Client: The target is a DUF4382 domain-containing protein from Runella.

Target sequence: MKKKVIYWFLITLLFNSSCHKNEKLDLVALSNQATLLKDGDATVQIFINHRDFFVPGLPFNTQVRVLPQSFKVSLMDSAKSNIEIELIKNNWNKTTPISFTLTNTTLGNPMVDQVIFMAGKLINEASQIGEGYILAEGKIEIKELTKARILIELEGNLTKPGTATIPENYVPIQGAIIIKRPKFTPDSSKDLILSLK

Starting nanobody, numbered sequentially: QVQLVESGGGSVQPGESLRLSCQASGRIDDLASMAWYRQAPGKQRELVARIFVNGVINYGDSAWGRFTISRDNTRNTVYLQMTSLNVEDTAVYYCNGRYPGGWGRADDEDYWGRGTQVTVSS

Backbone model:
């Protein structure tokens, strides 16, 4: 009885440990999901305030624009969730790691790199009530940039319209986006696209 | 629904300055961004400057280094300070407010003012 009770308790603890209360990025699972996508679609894992923000497993369609001075991607799923990323930096793809940081010292200064991240989802379709956020501070990295895929990782703090100047209302974000065989917009730089592996 | 009214347009000589104002009927910090666009006759409308609610600013190529966008949330007003004006800056300037999809609707909503004329001539 004593050994069986201890063994059962250990099994229960191991099972409960595999079901963590705070979710974390699982890039292996995200990469596996990305292999099943249509070309030009993305898989997304984004935690806002430590919780999954989007419908799990629902792919996003994408539009990607690459220019010598900027990187932009727009993502939308069939539940009318959206993600908008715009990164402005001259020769952004010439240095490694490809990283963009938003801080108080960069805010409102047109002579430095610009970082836009917005995310939103529809909470109630009948009432058209949504939930939207914009990045207030943080970092976005392009971890992979090839013709086969794009991997973006981000972390930071978000705010909402109406409270954007109130730091006490900031909520944390952590996430990753994998785009399978990105489709580039017609105004993208052909030279830049050709240079991708 | 937000109504936008521009003011401050007029005629100036090259090298002079103008300040445009856009008064909103509601709280501008409820919008994701406010922007100035312009349209010259026979041309497509182009972005001049955008200020996001978090304070991030994007300038269009034509405005970089010469124009400054700013906002005053207590007056619900957005400004465009234009310096070193040239004849190519002649256009109707429009105020824009954007409420992106998912923040209260499924689709993006743009609010536009009626525009204010800026004319730069020697």
């Amino acid at each position: 009885m004593k050994k069986k009770v201890i063994y059962w308790f250990l099994i229960t603890l191991l099972f409960n440990s595999s079901c963590h209360k705070n979710e974390k990025l699982d890039l292996v699972a995200l990469s596996n999901q990305a292999t099943l996508l249509k070309d030009g679609d993305a898989t997304v894992q984004i935690f806002i305030n430590h919780r999954d923000f989007f419908v799990p497993g629902l792919p996003f369609n994408t539009q990607v624009r690459v220019l010598p001075q900027s990187f932009k991607v727009s993502l939308m799923d069939s539940a009318k969730s959206n993600i908008e990323i715009e990164l402005i930096k001259n020769n952004w793809n010439k240095t490694t790691p490809i990283s963009f940081t938003l801080t108080n010292t960069t805010l409102g200064n047109p002579m430095v790199d610009q970082v836009i991240f917005m995310a939103g989802k529809l909470i109630n379709e009948a009432s058209q009530i949504g939930e939207g956020y914009i990045l207030a501070e943080g970092k976005i990295e392009i971890k992979e940039l090839t013709k086969a895929r794009i991997l973006i990782e981000l972390e930071g703090n978000l705010t909402k319209p109406g409270t954007a100047t109130i730091p006490e209302n900031y909520v944390p974000i952590q996430g990753a986006i994998i785009i399978k065989r990105p489709k580039f917009t017609p105004d993208s730089s052909k030279d830049l696209i050709l240079s991708l592996k | 629904q937000v109504q936008l009214v521009e003011s401050g347009g007029g005629s100036v000589q090259p090298g002079e300055s103008l300040r445009l104002s856009c008064q909103a009927s509601g709280r501008i910090d409820d919008l994701a961004s406010m922007a100035w666009y312009r349209q010259a006759p026979g041309k497509q409308r182009e972005l001049v400057a955008r200020i996001f609610v978090n304070g991030v600013i994007n300038y269009g190529d034509s405005a970089w280094g010469r124009f400054t966008i700013s906002r005053d949330n207590t007056r619900n007003t957005v400004y465009l300070q234009m310096t070193s004006l040239n004849v190519e800056d002649t256009a109707v300037y429009y105020c824009n407010g954007r409420y992106p999809g998912g923040w209260g609707r499924a689709d993006d909503e743009d609010y536009w003012g009626r525009g204010t004329q800026v004319t730069v001539s020697s």

Consultant: Every structure and outcome here is computed, with no binding measured.

Client: What does V53->T/Y59->I/D108->N do to the nanobody?

Consultant: In CDR2, V53 rests against target P161 and A164, and Y59 against target P110; CDR3's D108 has no stable partner. The combination is predicted to impair binding, with no reliable placement on the target. Disturbing two nonpolar contacts may be responsible.

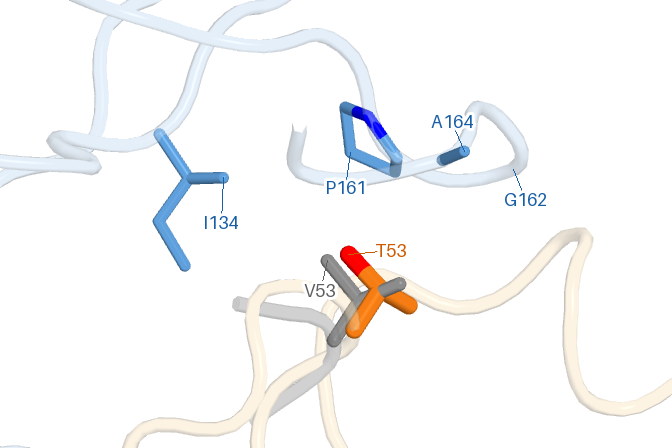
V53->T near target I134, P161 and A164, with old side chains gray, new ones orange and target residues blue. Dashes in these pictures mark polar contacts in a single prediction; the text goes by what most predictions agree on, which may be fewer bonds.

Client: And V53->P alone?

Consultant: This replaces the same valine against target P161 and A164, and is predicted to impair binding. The pose becomes uncertain. Proline is nonpolar too, but restricts the backbone and may distort CDR2.

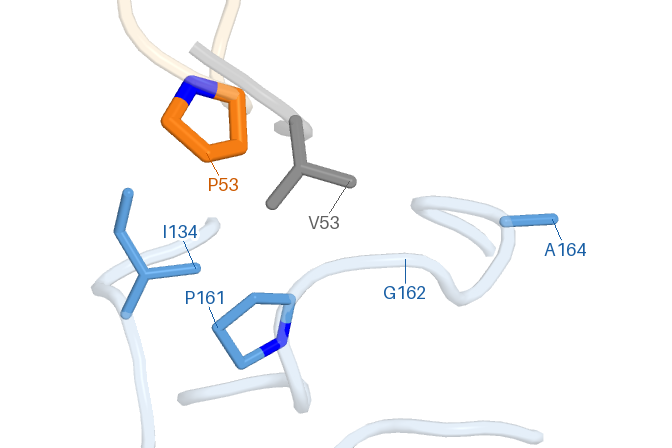
V53->P near target I134, P161 and A164.

Client: What about G102->A in CDR3?

Consultant: G102 forms a backbone-to-backbone hydrogen bond with target E131. Alanine is predicted to impair binding, and no dependable pose emerges. Even a methyl group may crowd this close approach or disfavor a bend that glycine allows.

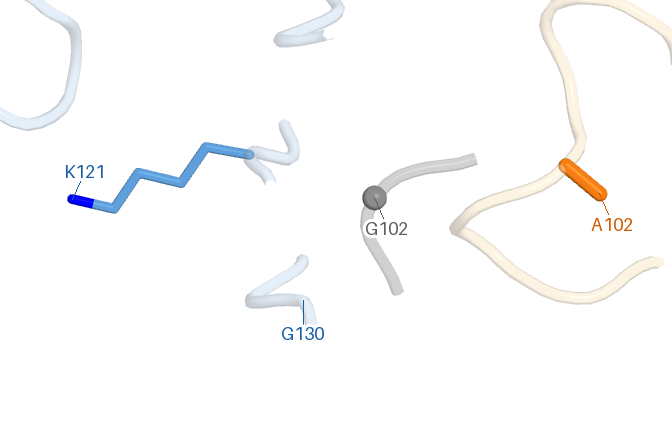
G102->A overlaid on the earlier pose, near target K121 and G130.

Client: How does V53->D/N58->D fare?

Consultant: V53 has its nonpolar contacts, while N58 grazes target E86, I88 and Q114. The pair is predicted to impair binding and leaves the pose unresolved. Plausibly, one new negative charge faces a greasy patch and the other repels target E86.

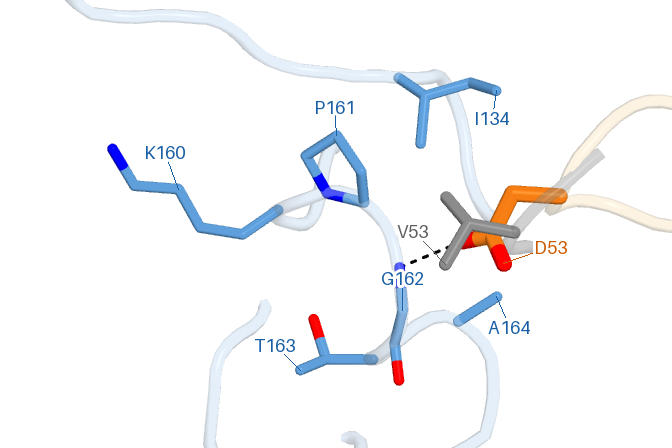
V53->D near target I134, K160, P161 and A164.

Client: And D29->N/N54->W/G55->I?

Consultant: CDR1's D29 touches target G162 and hydrogen-bonds to it through the backbone. N54 lies against target I134 and bonds to L135's backbone; G55 brushes target L107 and G108. This candidate is predicted to impair binding severely, with no credible pose. Two bulky residues may overfill the CDR2 turn.

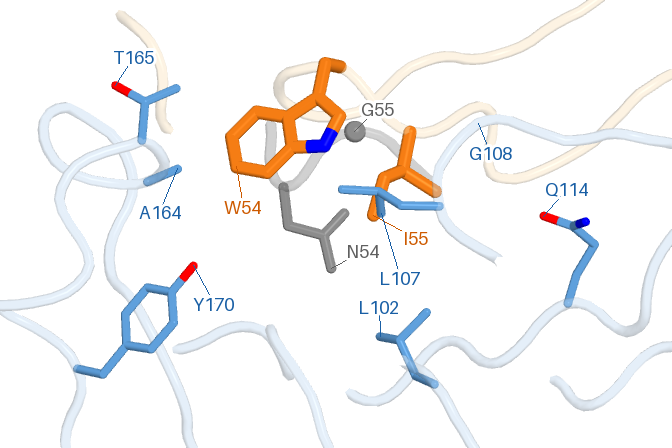
N54->W/G55->I overlaid on the earlier pose, near target L102, L107 and A164.

Client: What happens with Y99->V/A106->P in CDR3?

Consultant: Y99 has no lasting contact, and A106's backbone bonds to target Q128. Together the swaps are predicted to improve binding, making this the best design so far. V99 remains free, while P106 meets target K80 and E125. P100 now touches target M118, and G102 and W103 bond to the backbones of target K121 and A119, respectively. The loop may be better seated, though neither swap can take sole credit.

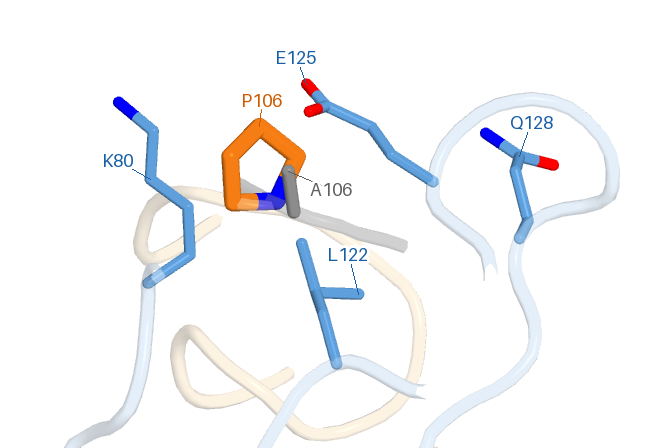
A106->P near target K80, L122, E125 and Q128.

Client: From there, what about L31->Q/I57->L?

Consultant: L31 only skims target P161, and I57 sits against target G108. The pair is predicted to impair binding sharply, leaving no trustworthy pose. Such modest contacts don't explain the size of the loss.

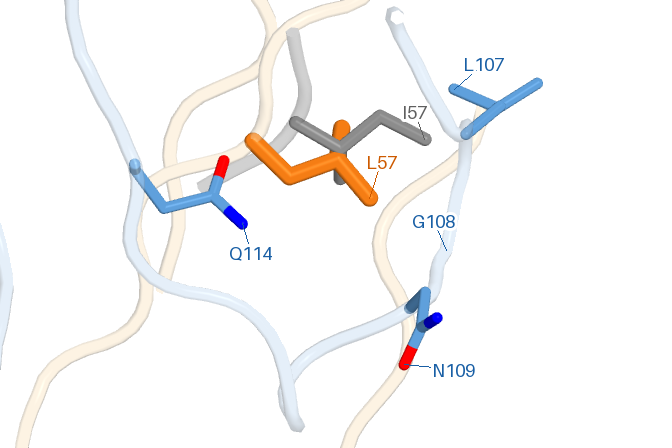
I57->L near target L107, G108 and Q114.

Client: And G101->P?

Consultant: G101 now makes only glancing contact with target N82. Proline is predicted to impair binding. It reaches target M118 and A119, but the pose shifts: P100 and W103 leave M118, and G102 loses its bond to target K121. Fresh contacts with target I88 and G130 apparently cannot compensate.

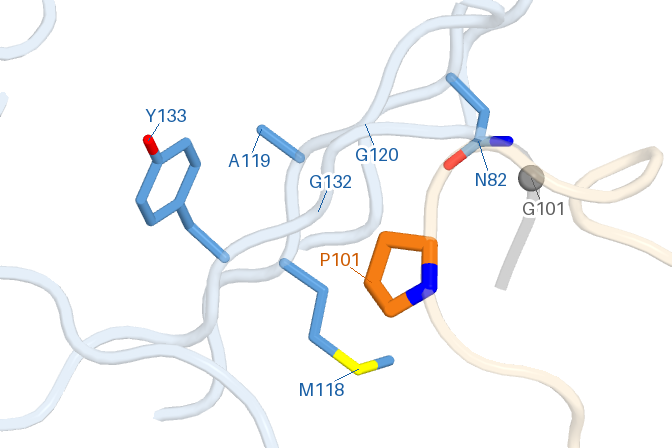
G101->P with the old binder overlaid on the new pose, near target N82, M118 and A119.

Client: What does P100->F do?

Consultant: P100 leans on target M118. Phenylalanine is predicted to impair binding greatly, and no convincing pose forms. In this sequence context, the loop may not accommodate the larger ring or the loss of proline's constraint.

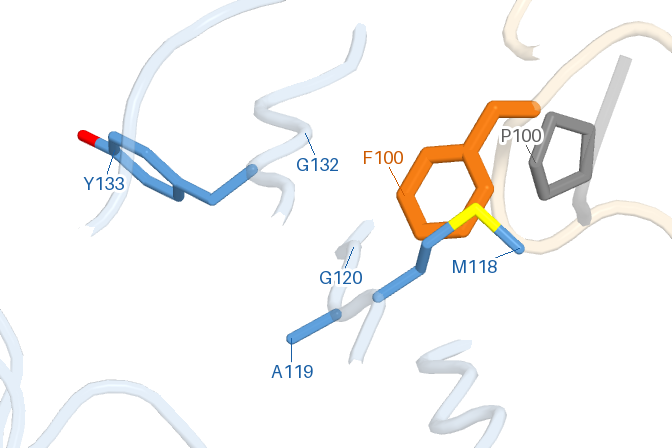
P100->F overlaid on the earlier pose, near target M118, A119 and Y133.

Client: How about R27->Y/D29->E/G102->P?

Consultant: R27 hydrogen-bonds to target Q128, including its backbone, D29 grazes target P161 and G162, and G102 pairs with target K121's backbone. These swaps are predicted to impair binding heavily, with the placement left uncertain. Proline lacks a backbone NH, and tyrosine may not reproduce arginine's bonds; either could matter.

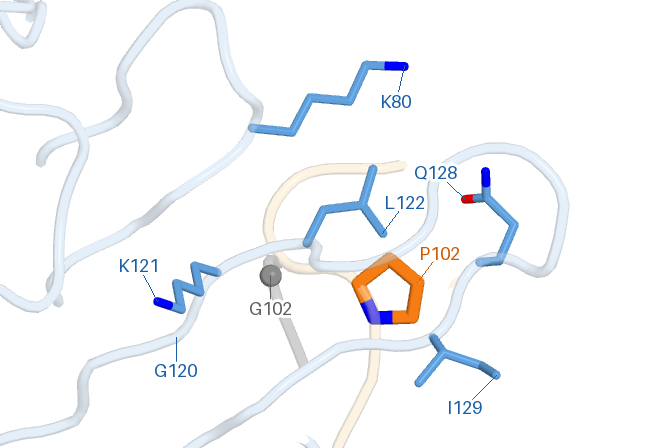
G102->P near target G120, K121 and Q128.

Client: And L31->F/I57->T/P100->F?

Consultant: L31 skims target P161, I57 touches target G108, and P100 touches target M118. This trio is predicted to improve binding and becomes the best design so far. F100 spreads across target N82, I83, E84, M118 and A119. Elsewhere, A32 gains target M118, W103 gains target I134, and R50 forms a salt bridge with target E86.

The broad ring contact probably helps, yet P100->F fared badly alone, so it seems to need one or both companion swaps. The contacts don't show why: F31 has no steady partner, and T57 just brushes target G108 and Q114.

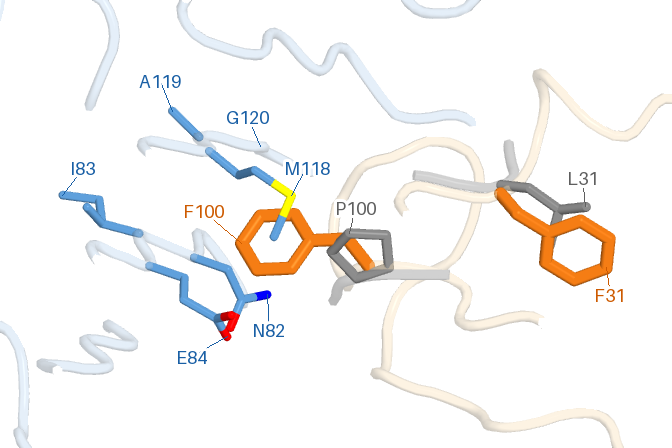
P100->F/L31->F with target N82, E84, M118 and A119.

Client: What about V56->P/T57->N/D107->N on that design?

Consultant: V56 nestles among target L102, L107, Q114 and I116, T57 has its light contacts, and D107 forms a salt bridge with target K80. The candidate is predicted to impair binding markedly and has no reliable pose. It removes the bridge's negative charge and may bend CDR2 away from a hydrophobic patch.

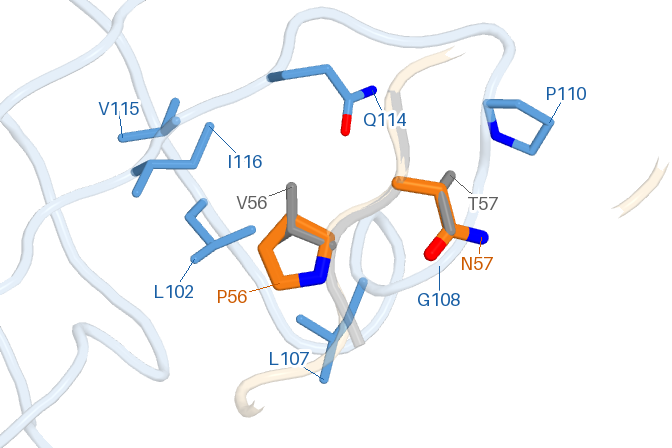
V56->P/T57->N overlaid on the earlier pose, near target L102, L107, Q114 and I116.

Client: And R98->Y?

Consultant: R98 forms a salt bridge with target E84 but lies near the like charge of target K72. Tyrosine is predicted to improve binding substantially, giving a new best design so far. Y98 hydrogen-bonds to target E84, and D108 gains a bond to target N82. P106 trades target Q128 for E125, while V56 loses target L102 and G102 its bond to target E131. A neutral donor probably satisfies the glutamate without repelling the lysine.

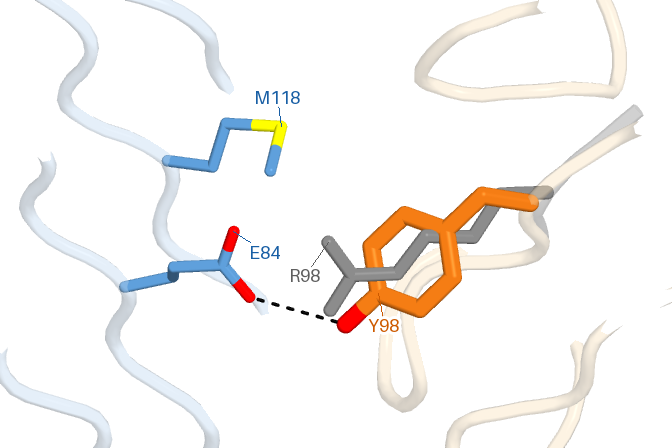
R98->Y near target E84 and M118.

Client: Building on that, what does G55->R/G102->P do?

Consultant: G55 brushes target L107 and G108, and G102 holds its backbone bond with target K121. The pair is predicted to impair binding severely. R55 touches target L107 and P102 touches target N82, G120 and K121, but the K121 bond disappears, as do G101's bond to target N82 and W103's to target A119. The added packing seems a poor exchange.

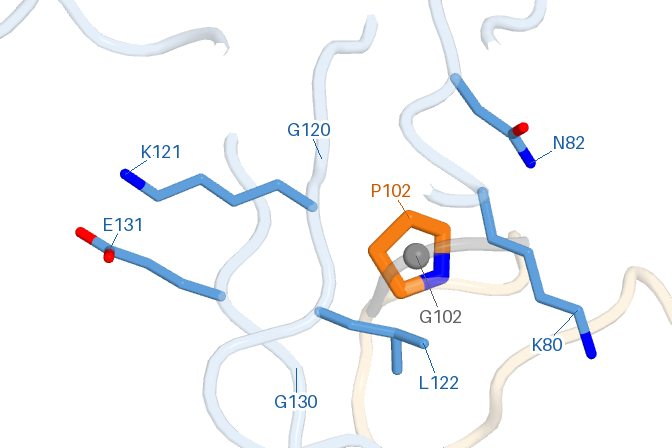
G102->P near target N82, G120 and K121.

Client: How does F52->I/G55->S/G102->S compare?

Consultant: F52 covers target I116 and M118, and both glycines start as just described. This too is predicted to impair binding greatly. I52 keeps only target I116, and S55 grazes target G108. S102 bonds to target N82 and G120's backbone, but the backbone bonds from positions 101 and 102 are gone. Reduced hydrophobic cover and a disturbed CDR3 could both contribute.

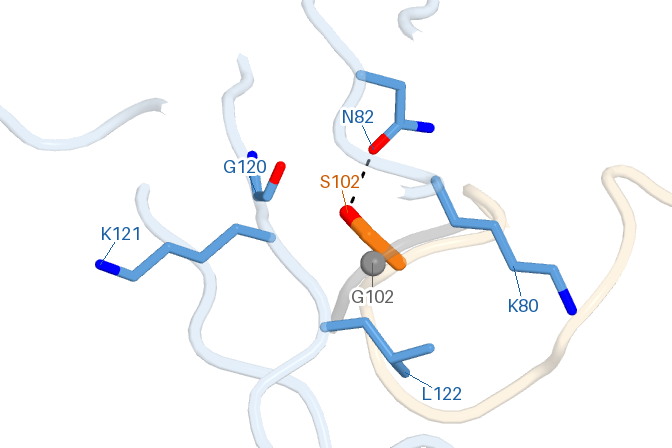
G102->S near target N82, G120 and K121.

Client: And F100->I/D108->Q?

Consultant: F100 spans its patch from target N82 to A119, while D108 bonds to target N82 despite the nearby like charge of target E84. The swaps are predicted to impair binding by a wide margin. I100 retains only target N82, and Q108 merely brushes it and target M76. G101 and G102 lose their backbone bonds, and W64 leaves target M111. Lost ring coverage may outweigh any relief of repulsion.

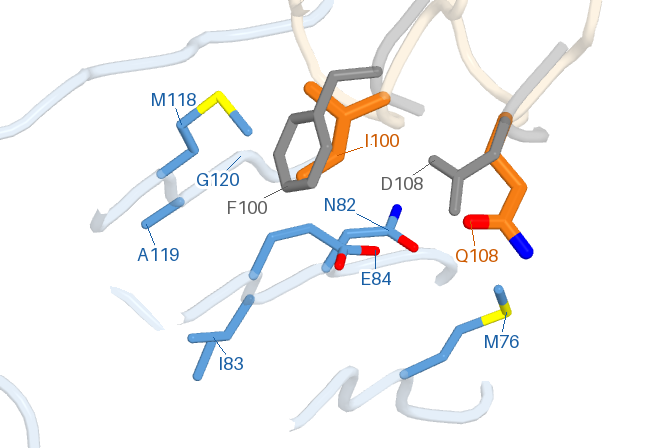
F100->I/D108->Q near target M76, N82, E84 and M118.

Client: Which design is best overall?

Consultant: The one carrying L31->F/I57->T/R98->Y/Y99->V/P100->F/A106->P. It is predicted to improve binding greatly over the start, with a confidently modelled interface.

Final sequence: QVQLVESGGGSVQPGESLRLSCQASGRIDDFASMAWYRQAPGKQRELVARIFVNGVTNYGDSAWGRFTISRDNTRNTVYLQMTSLNVEDTAVYYCNGYVFGGWGRPDDEDYWGRGTQVTVSS

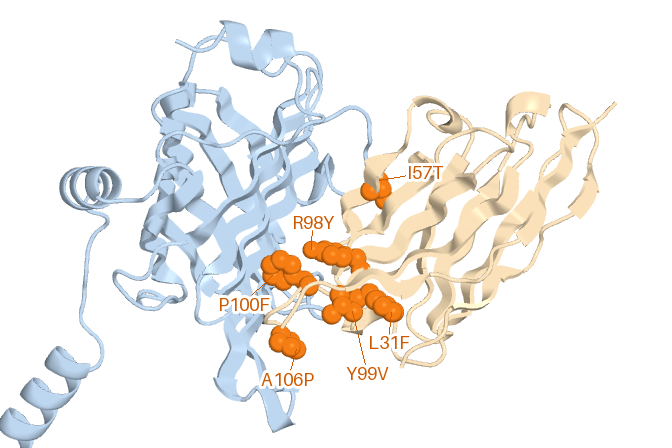
The final complex, with the target pale blue, the nanobody pale orange and changed side chains as orange spheres.

Client: What does this target want from a binder?

Consultant: The predictions favor aromatic cover around target M118, supplied by nanobody F52, W103 and F100, the last only alongside its companion swaps. Compact nonpolar V53 and V56 suit target I134, P161 and I116, with Y59 and W64 covering target P110 and M111. Glycines at 101 and 102 appear to preserve backbone bonds to target N82 and K121.

Among polar contacts, they favor neutral Y98 facing target E84 and retain R50 opposite target E86, D107 opposite target K80, and hydrogen bonds from N54 and D108. They disfavor proline at 53 or 101, any tested replacement of G102, and positive charge at 98. Polar residues at 53, bulk at 54 and 55, and smaller side chains replacing F52 or F100 also look unfavorable, though that evidence comes only from combined swaps.